Biochemist: The target is a bacterial NIPSNAP domain-containing protein: MIYELREYTAVPGRMAAMVKRFNEESLRLFKKHGMEVVFLSLTTFGRDTVNELVYVLKFDSEQDLATKWQAFYADPEWHTVRDESEVDGPLVVSVGRRVLSPDAFNIS

The starting minibinder is: GPKSEEEFDAYLLGVFGDPEFVADIMDFVSIFILAVRRGASEEEAEEMKQEVLEAIYKMAADKKKAKEAQKAVGAFLSELAKEIFKAQ

Computed backbone of the complex, before any changes:
């Protein structure tokens, strides 16, 4: 079992549109592709945190991560959603990524 | 050319300007690097590289963008694998 942490930096003034896309479309598409969202929040305090959305997905393995993201990104519905959400310009400046393993820890 | 995942990420972002597409490419790149470091053979690495390139093609709606990404990723993976095998 592994996690992927993603840190989206929104274009200035576009965070509300990014939140809207997540709530109305992205969460549904994650569910469609069997991608479990463990965590989804806006960053409110910390270093380099202006206009930041953070989420964590859970996968069975690196192979599971690759297979599900491939299916998600190949989905024509996702392309339509992204294109429609960006008719007034891009939403995202950058995406940070970390793949994380809990295997060293006994959290119950 | 870029020598690390961070440099390659920045390179792809500068070329394509699509952070979400670049992030998805870099997921595949990271998985390839991990497999090679864990002891994949040269034959296994080549097979995985082709799987990564095929996935990029399938992910992109724009086939011109897909081919550009395949070229850049293929070159980076080949050079990185070469350096990892040399150090082993």
């Amino acid at each position: 079992m592994i996690y992927e942490l993603r840190e989206y930096t929104a274009v200035p003034g576009r965070m509300a549109a990014m939140v809207k896309r997540f709530n109305e479309e992205s969460l549904r598409l994650f569910k469609k592709h069997g991608m479990e969202v463990v965590f989804l929040s806006l960053t409110t305090f910390g270093r380099d945190t202006v206009n930041e959305l953070v989420y964590v997905l859970k996968f069975d393995s690196e192979q599971d991560l690759a297979t599900k993201w491939q299916a998600f990104y190949a989905d024509p519905e996702w392309h339509t959603v992204r294109d429609e959400s960006e008719v007034d310009g891009p939403l995202v400046v950058s995406v940070g990524r970390r793949v994380l393993s809990p295997d060293a820890f006994n959290i119950s | 050319g870029p020598k690390s995942e961070e440099e390659f990420d920045a390179y792809l972002l500068g070329v394509f300007g699509d952070p979400e597409f670049v992030a998805d490419i870099m997921d595949f790149v990271s998985i390839f690097i991990l497999a090679v470091r864990r002891g994949a053979s040269e034959e296994e690495a080549e097979e995985m590289k082709q799987e990564v390139l095929e996935a990029i093609y399938k992910m992109a709606a724009d086939k011109k963008k897909a081919k550009e990404a395949q070229k850049a990723v293929g070159a980076f993976l080949s050079e990185l694998a070469k350096e990892i095998f040399k150090a082993q």

Structural biologist: The structures are computed, so every effect on binding is a prediction rather than a measurement.

Biochemist: What does p.Met26Ala + p.Ala61Thr do to the binder?

Structural biologist: Met26, in helix 2, lies against target Arg97 and makes a backbone hydrogen bond with it; loop residue Ala61 touches target His79. The predicted effect is strongly negative. No reliable bound arrangement emerges, and neither edit can be blamed alone.

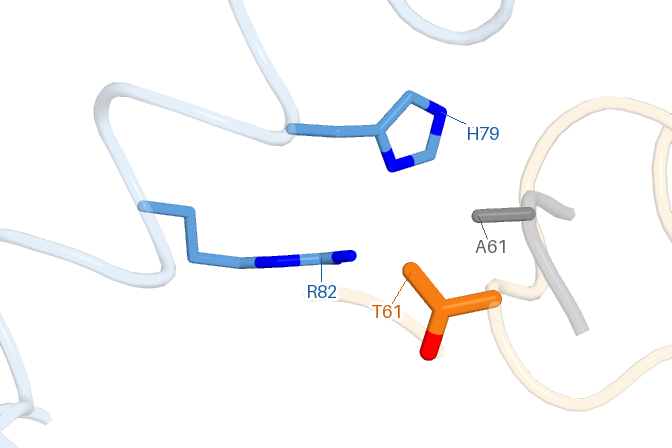
Edit p.Ala61Thr, with the old side chain gray, the new one orange, and target His79 and Arg82 blue. These views use one predicted model apiece and draw its polar contacts as dashes; the text follows the consensus of the predictions, so the two can differ.

Biochemist: What about p.Ala55Met?

Structural biologist: Ala55, in helix 3, rests against target Gln70. Here the predicted effect is negative. The binder's placement becomes uncertain; perhaps methionine is too bulky there.

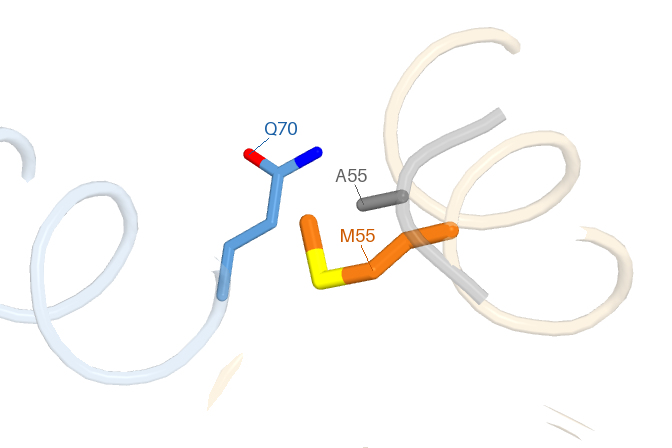
Edit p.Ala55Met beside target Gln70.

Biochemist: And p.Phe21Val?

Structural biologist: Phe21, in helix 2, meets target Tyr73 through packing and a backbone hydrogen bond. The edit has a large negative predicted effect. The new contacts are unresolved, but a β-branched residue may cover the tyrosine poorly and suit the helix less.

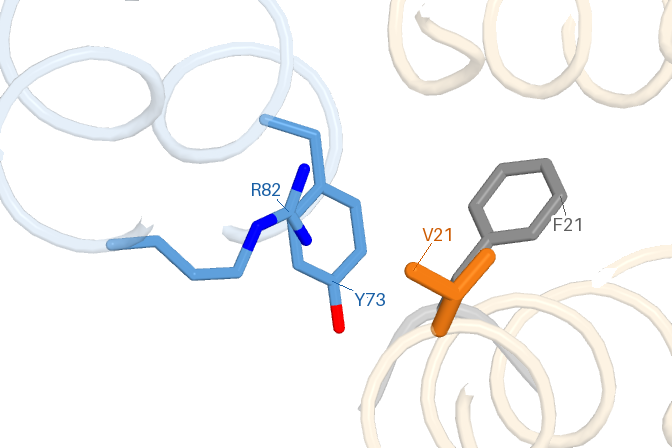
Edit p.Phe21Val with target Tyr73 and Arg82.

Biochemist: How does p.Met26Glu fare?

Structural biologist: It replaces the methionine against target Arg97, and the predicted effect is negative. No dependable complex shows a salt bridge forming. Methionine's nonpolar contact may be worth more here than an opposite charge.

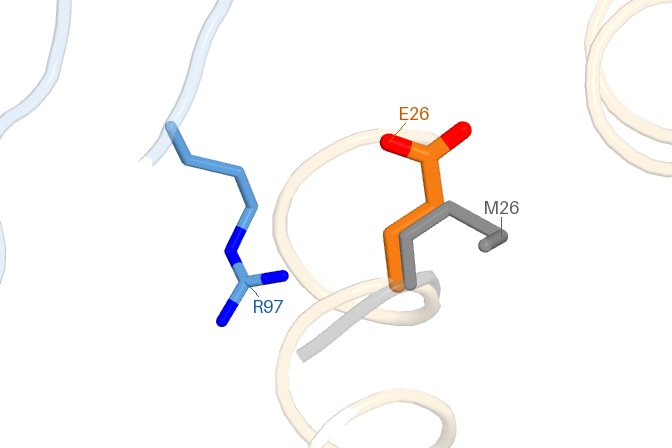
Edit p.Met26Glu beside target Arg97.

Biochemist: What happens with p.Pro19Tyr?

Structural biologist: Pro19 begins helix 2, nestled against target Val92, Val93 and Ser94. The predicted effect is sharply negative, leaving no trustworthy placement. Proline's compact, rigid ring probably both fits this surface and helps start the helix.

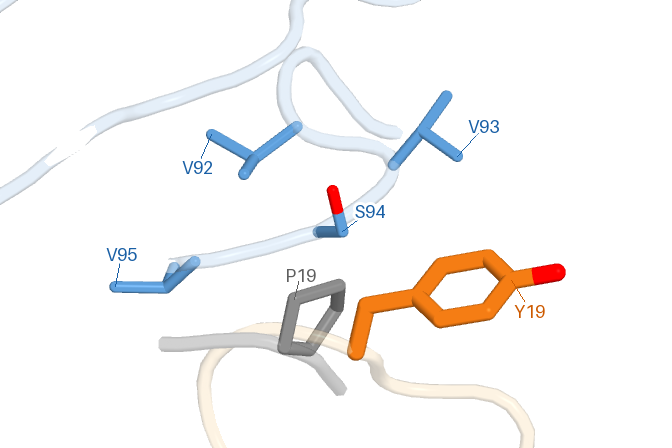
Edit p.Pro19Tyr with target Val92, Val93, Ser94 and Val95.

Biochemist: And p.Ala23Gly?

Structural biologist: Ala23, in helix 2, touches Val95 and Arg97 on a target strand. Removing its methyl group has a strongly negative predicted effect. The binding geometry is uncertain, though glycine plausibly costs both packing and helix stability.

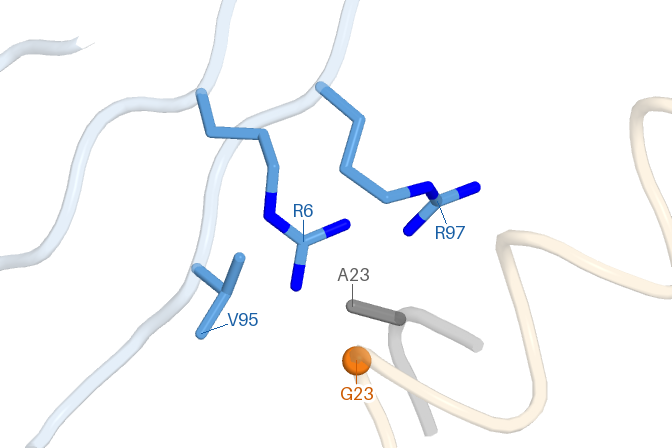
Edit p.Ala23Gly with target Arg6, Val95 and Arg97.

Biochemist: What about p.Ser4Thr?

Structural biologist: Ser4 sits in a loop without lasting target contact. The predicted effect is strongly positive, and this variant replaces the start as the current lead. Thr4 has no steady partner either, while binder Glu20 and Asp27 stop packing against target Trp78 and Arg97, respectively. The contacts don't explain the gain.

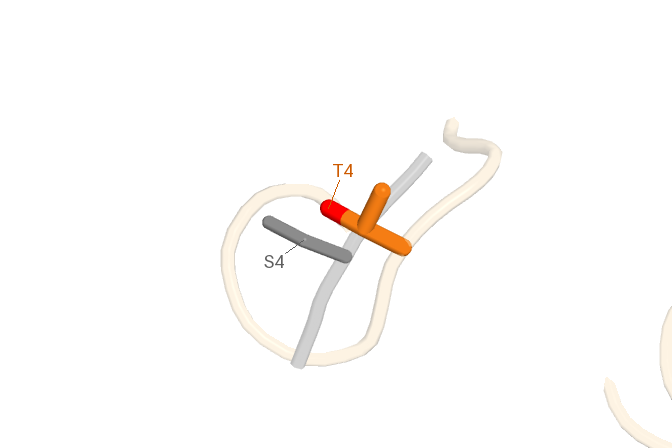
Edit p.Ser4Thr, with no target residue close enough to draw.

Biochemist: With Thr4 carried forward, what does p.Ser30Asp do?

Structural biologist: Ser30, in helix 2, hydrogen-bonds to target Arg97. The predicted effect is negative. Asp30 forms a salt bridge with that arginine and some packing appears elsewhere, but binder Glu20 and Arg38 lose bridges to target Arg82 and Glu62, respectively. Those losses may outweigh the gains.

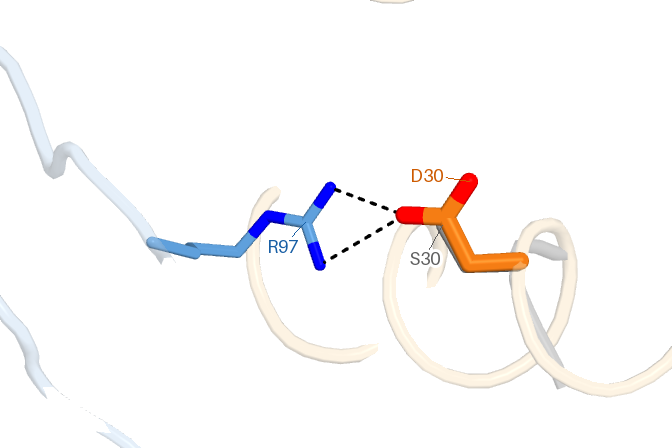
Edit p.Ser30Asp beside target Arg97.

Biochemist: How about p.Phe8Leu + p.Asp24Val?

Structural biologist: Phe8, in helix 1, has no persistent target contact. Asp24, in helix 2, forms a salt bridge with target Arg6 and lies against target Trp69 and Tyr73. Together the edits have a large positive predicted effect, and both join the current lead. Leu8 stays off the interface; Val24 loses the bridge but keeps both aromatic neighbours. A nonpolar side chain may suit those rings better than a carboxylate, although neither edit's share is isolated.

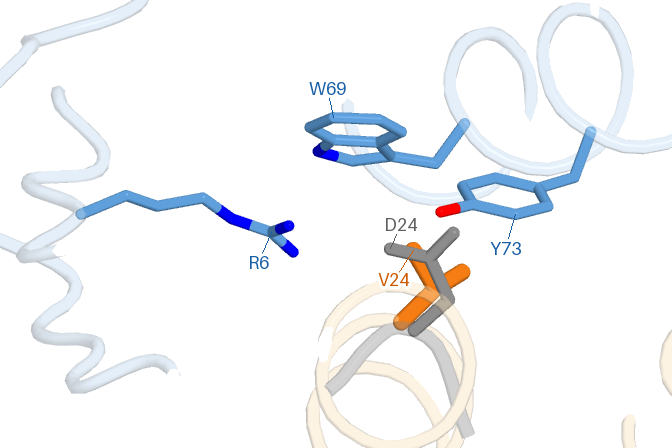
Edit p.Asp24Val with target Arg6, Trp69 and Tyr73.

Biochemist: What does p.Glu20Ile + p.Asp27Ala do to the current lead?

Structural biologist: Both sit in helix 2. On the target, Glu20 reaches Tyr8 by a hydrogen bond, Arg21 by a salt bridge, and Tyr8 and Val92 by packing, near like-charged Glu86. Binder Asp27 bridges target Arg6 and Arg97 and touches Leu65, near like-charged Glu4. The predicted effect is strongly negative. Ile20 rests against target Tyr8 and Trp78, while Ala27 only grazes target Leu65 and Arg97. Losing the salt bridges at both positions is a likely cause.

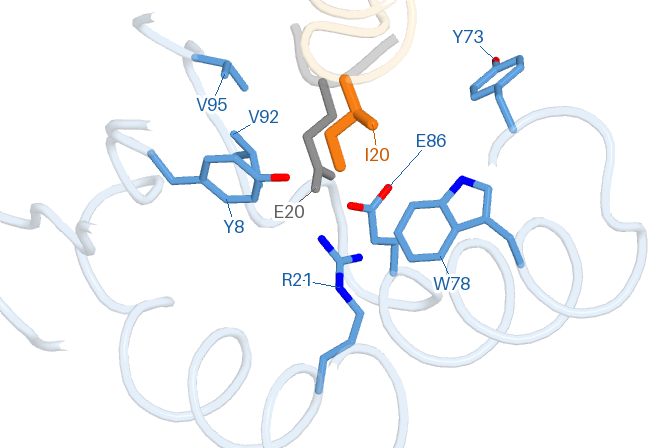
Edit p.Glu20Ile with target residues including Tyr8, Arg21 and Trp78.

Biochemist: And p.Phe28Val + p.Ala55Glu?

Structural biologist: Phe28, in helix 2, covers Ala66 and Gln70 on a target helix, and binder Ala55 also touches that glutamine. For this pair, the predicted effect is negative. Both new residues reach target Gln70, but Val28 misses target Ala66. Reduced coverage, or a larger residue at 55, could be responsible.

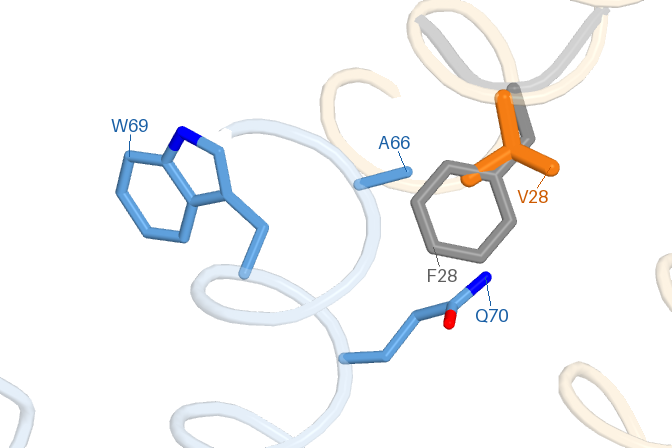
Edit p.Phe28Val with target Ala66, Trp69 and Gln70.

Biochemist: What comes of p.Glu20Phe + p.Phe21Ile?

Structural biologist: Glu20 has its polar links to target Tyr8 and Arg21, and Phe21 leans on target Tyr73. The predicted effect is negative by a wide margin. Phe20 trades those links for packing against target Tyr8, Trp78, Arg82 and Val92. Ile21 still touches target Tyr73 but lacks the backbone hydrogen bond, and binder Pro19 and Val24 lose contacts too. The missing polar bonds may matter, though the edits can't be separated.

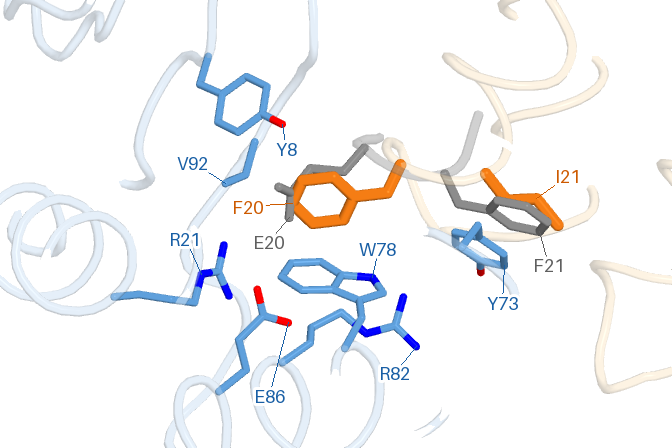
Edits p.Glu20Phe + p.Phe21Ile with target residues including Tyr8, Arg21, Tyr73 and Trp78.

Biochemist: What about p.Glu20Tyr alone?

Structural biologist: Replacing that same partner of target Tyr8 and Arg21 has a negative predicted effect. Tyr20 touches the residues phenylalanine does and hydrogen-bonds to target Arg21 and Glu86. However, the salt bridge is gone, binder Pro19 slips from target Val93 and Ser94, and binder Phe21 loses its backbone hydrogen bond. All three replacements suggest that glutamate's charge and shape count for more than added packing.

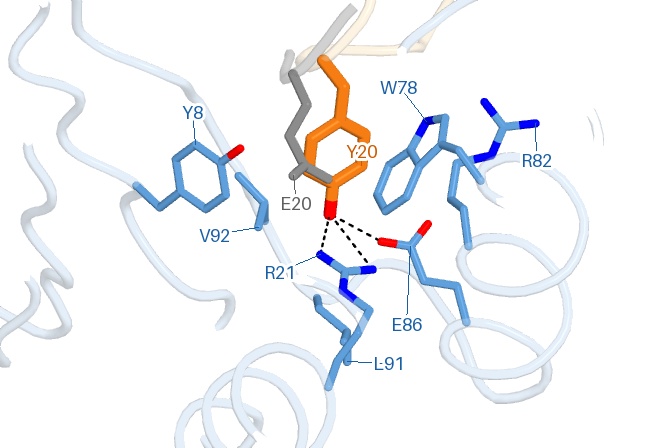
Edit p.Glu20Tyr with target residues including Tyr8, Arg21, Trp78 and Glu86.

Biochemist: How does p.Ser30Trp fare?

Structural biologist: It removes the hydroxyl-bearing serine bonded to target Arg97. The predicted effect comes out negative. Trp30 reaches target Val99 but gives up the hydrogen bond. Taken with the aspartate trial, this suggests a preference for a small, neutral, polar residue.

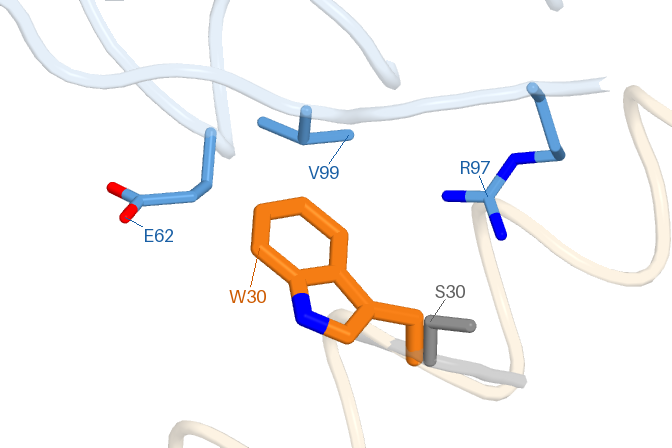
Edit p.Ser30Trp with target Glu62, Arg97 and Val99.

Biochemist: And p.Arg38His?

Structural biologist: Arg38, in helix 2, forms a salt bridge with target Glu62. The predicted effect is roughly neutral, so the current lead keeps arginine. His38 finds no steady partner, suggesting that this bridge contributes little, as is common for charge pairs exposed to water.

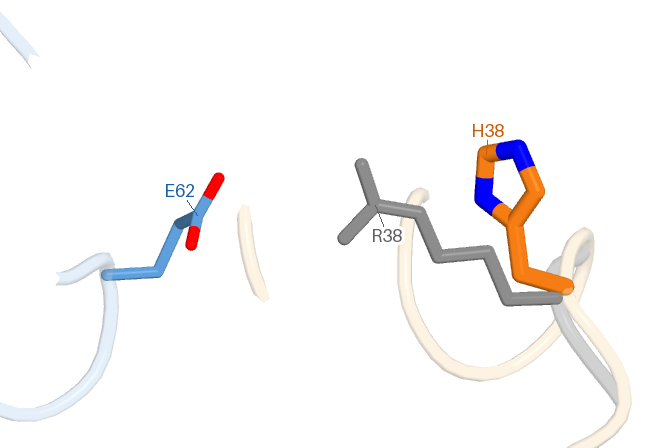
Edit p.Arg38His with target Glu62.

Biochemist: What does p.Pro19Lys do?

Structural biologist: Pro19 still spans target Val92, Val93 and Ser94. With lysine, the predicted effect is negative. Only the Val93 contact survives; as with tyrosine, a larger side chain seems unable to reproduce proline's fit.

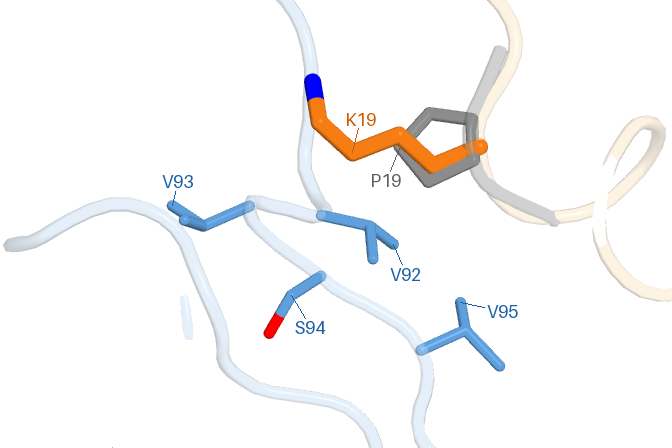
Edit p.Pro19Lys with target Val92, Val93, Ser94 and Val95.

Biochemist: And p.Ala23Leu + p.Asp27Ser?

Structural biologist: In the current lead, Ala23 touches target Val95, while Asp27 pairs with target Arg6 and Arg97. The predicted effect is strongly negative. Leu23 contacts target Val95 and Arg97, and Ser27 merely rests against the latter. Binder Met26 and Ser30 also lose their hydrogen bonds to that arginine. Lost charge, leucine's bulk, or both probably disrupt this network.

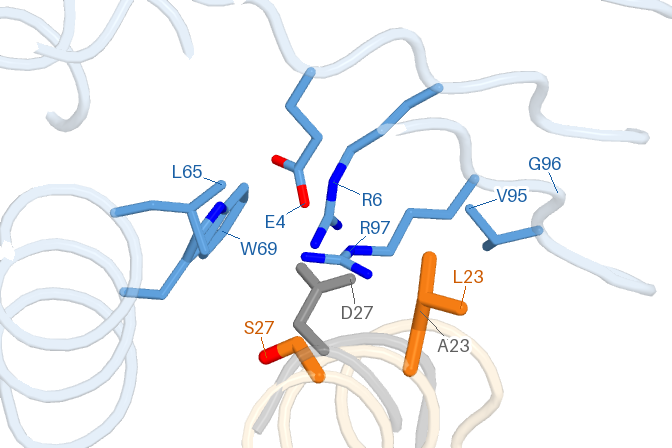
Edits p.Ala23Leu + p.Asp27Ser with target residues including Arg6, Val95 and Arg97.

Biochemist: Which design ranks best overall?

Structural biologist: The one carrying p.Ser4Thr + p.Phe8Leu + p.Asp24Val, with a confidently modelled interface and a strongly positive predicted effect relative to the start: GPKTEEELDAYLLGVFGDPEFVAVIMDFVSIFILAVRRGASEEEAEEMKQEVLEAIYKMAADKKKAKEAQKAVGAFLSELAKEIFKAQ

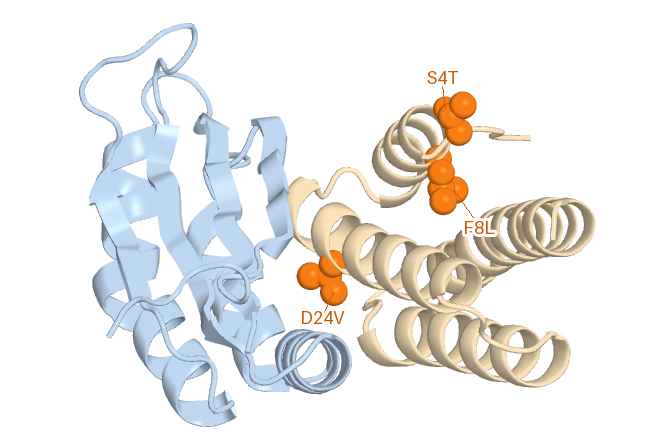
The final complex, with the target pale blue, the binder pale orange, and side chains that differ from the start as orange spheres.

Biochemist: What does this target want from a binder?

Structural biologist: The predictions favor an interface carried by binder helix 2, with acidic side chains facing the target's arginines: Glu20 for target Arg21 and Tyr8, and Asp27 for target Arg6 and Arg97. Around these they favor well-sized nonpolar residues: compact Pro19 and Ala23 along target Val92 to Val95, aromatic Phe21 against target Tyr73, and Met26 beside target Arg97. Binder position 30 does best small and polar, and position 55 small. Val24 against the target's aromatic rings and Phe28 over target Ala66 and Gln70 also appear suitable, though, like Asp27, they are judged only through paired edits.

The predictions argue against replacing the two acids with uncharged residues, adding bulk at binder positions 19, 30 or 55, or using valine at 21 or glycine at 23. Extra acids at 26 or 30 are also disfavored despite the nearby arginine, while binder Arg38's bridge looks dispensable. Thr4 is favored as well, a reminder that positions outside the interface can change predicted binding.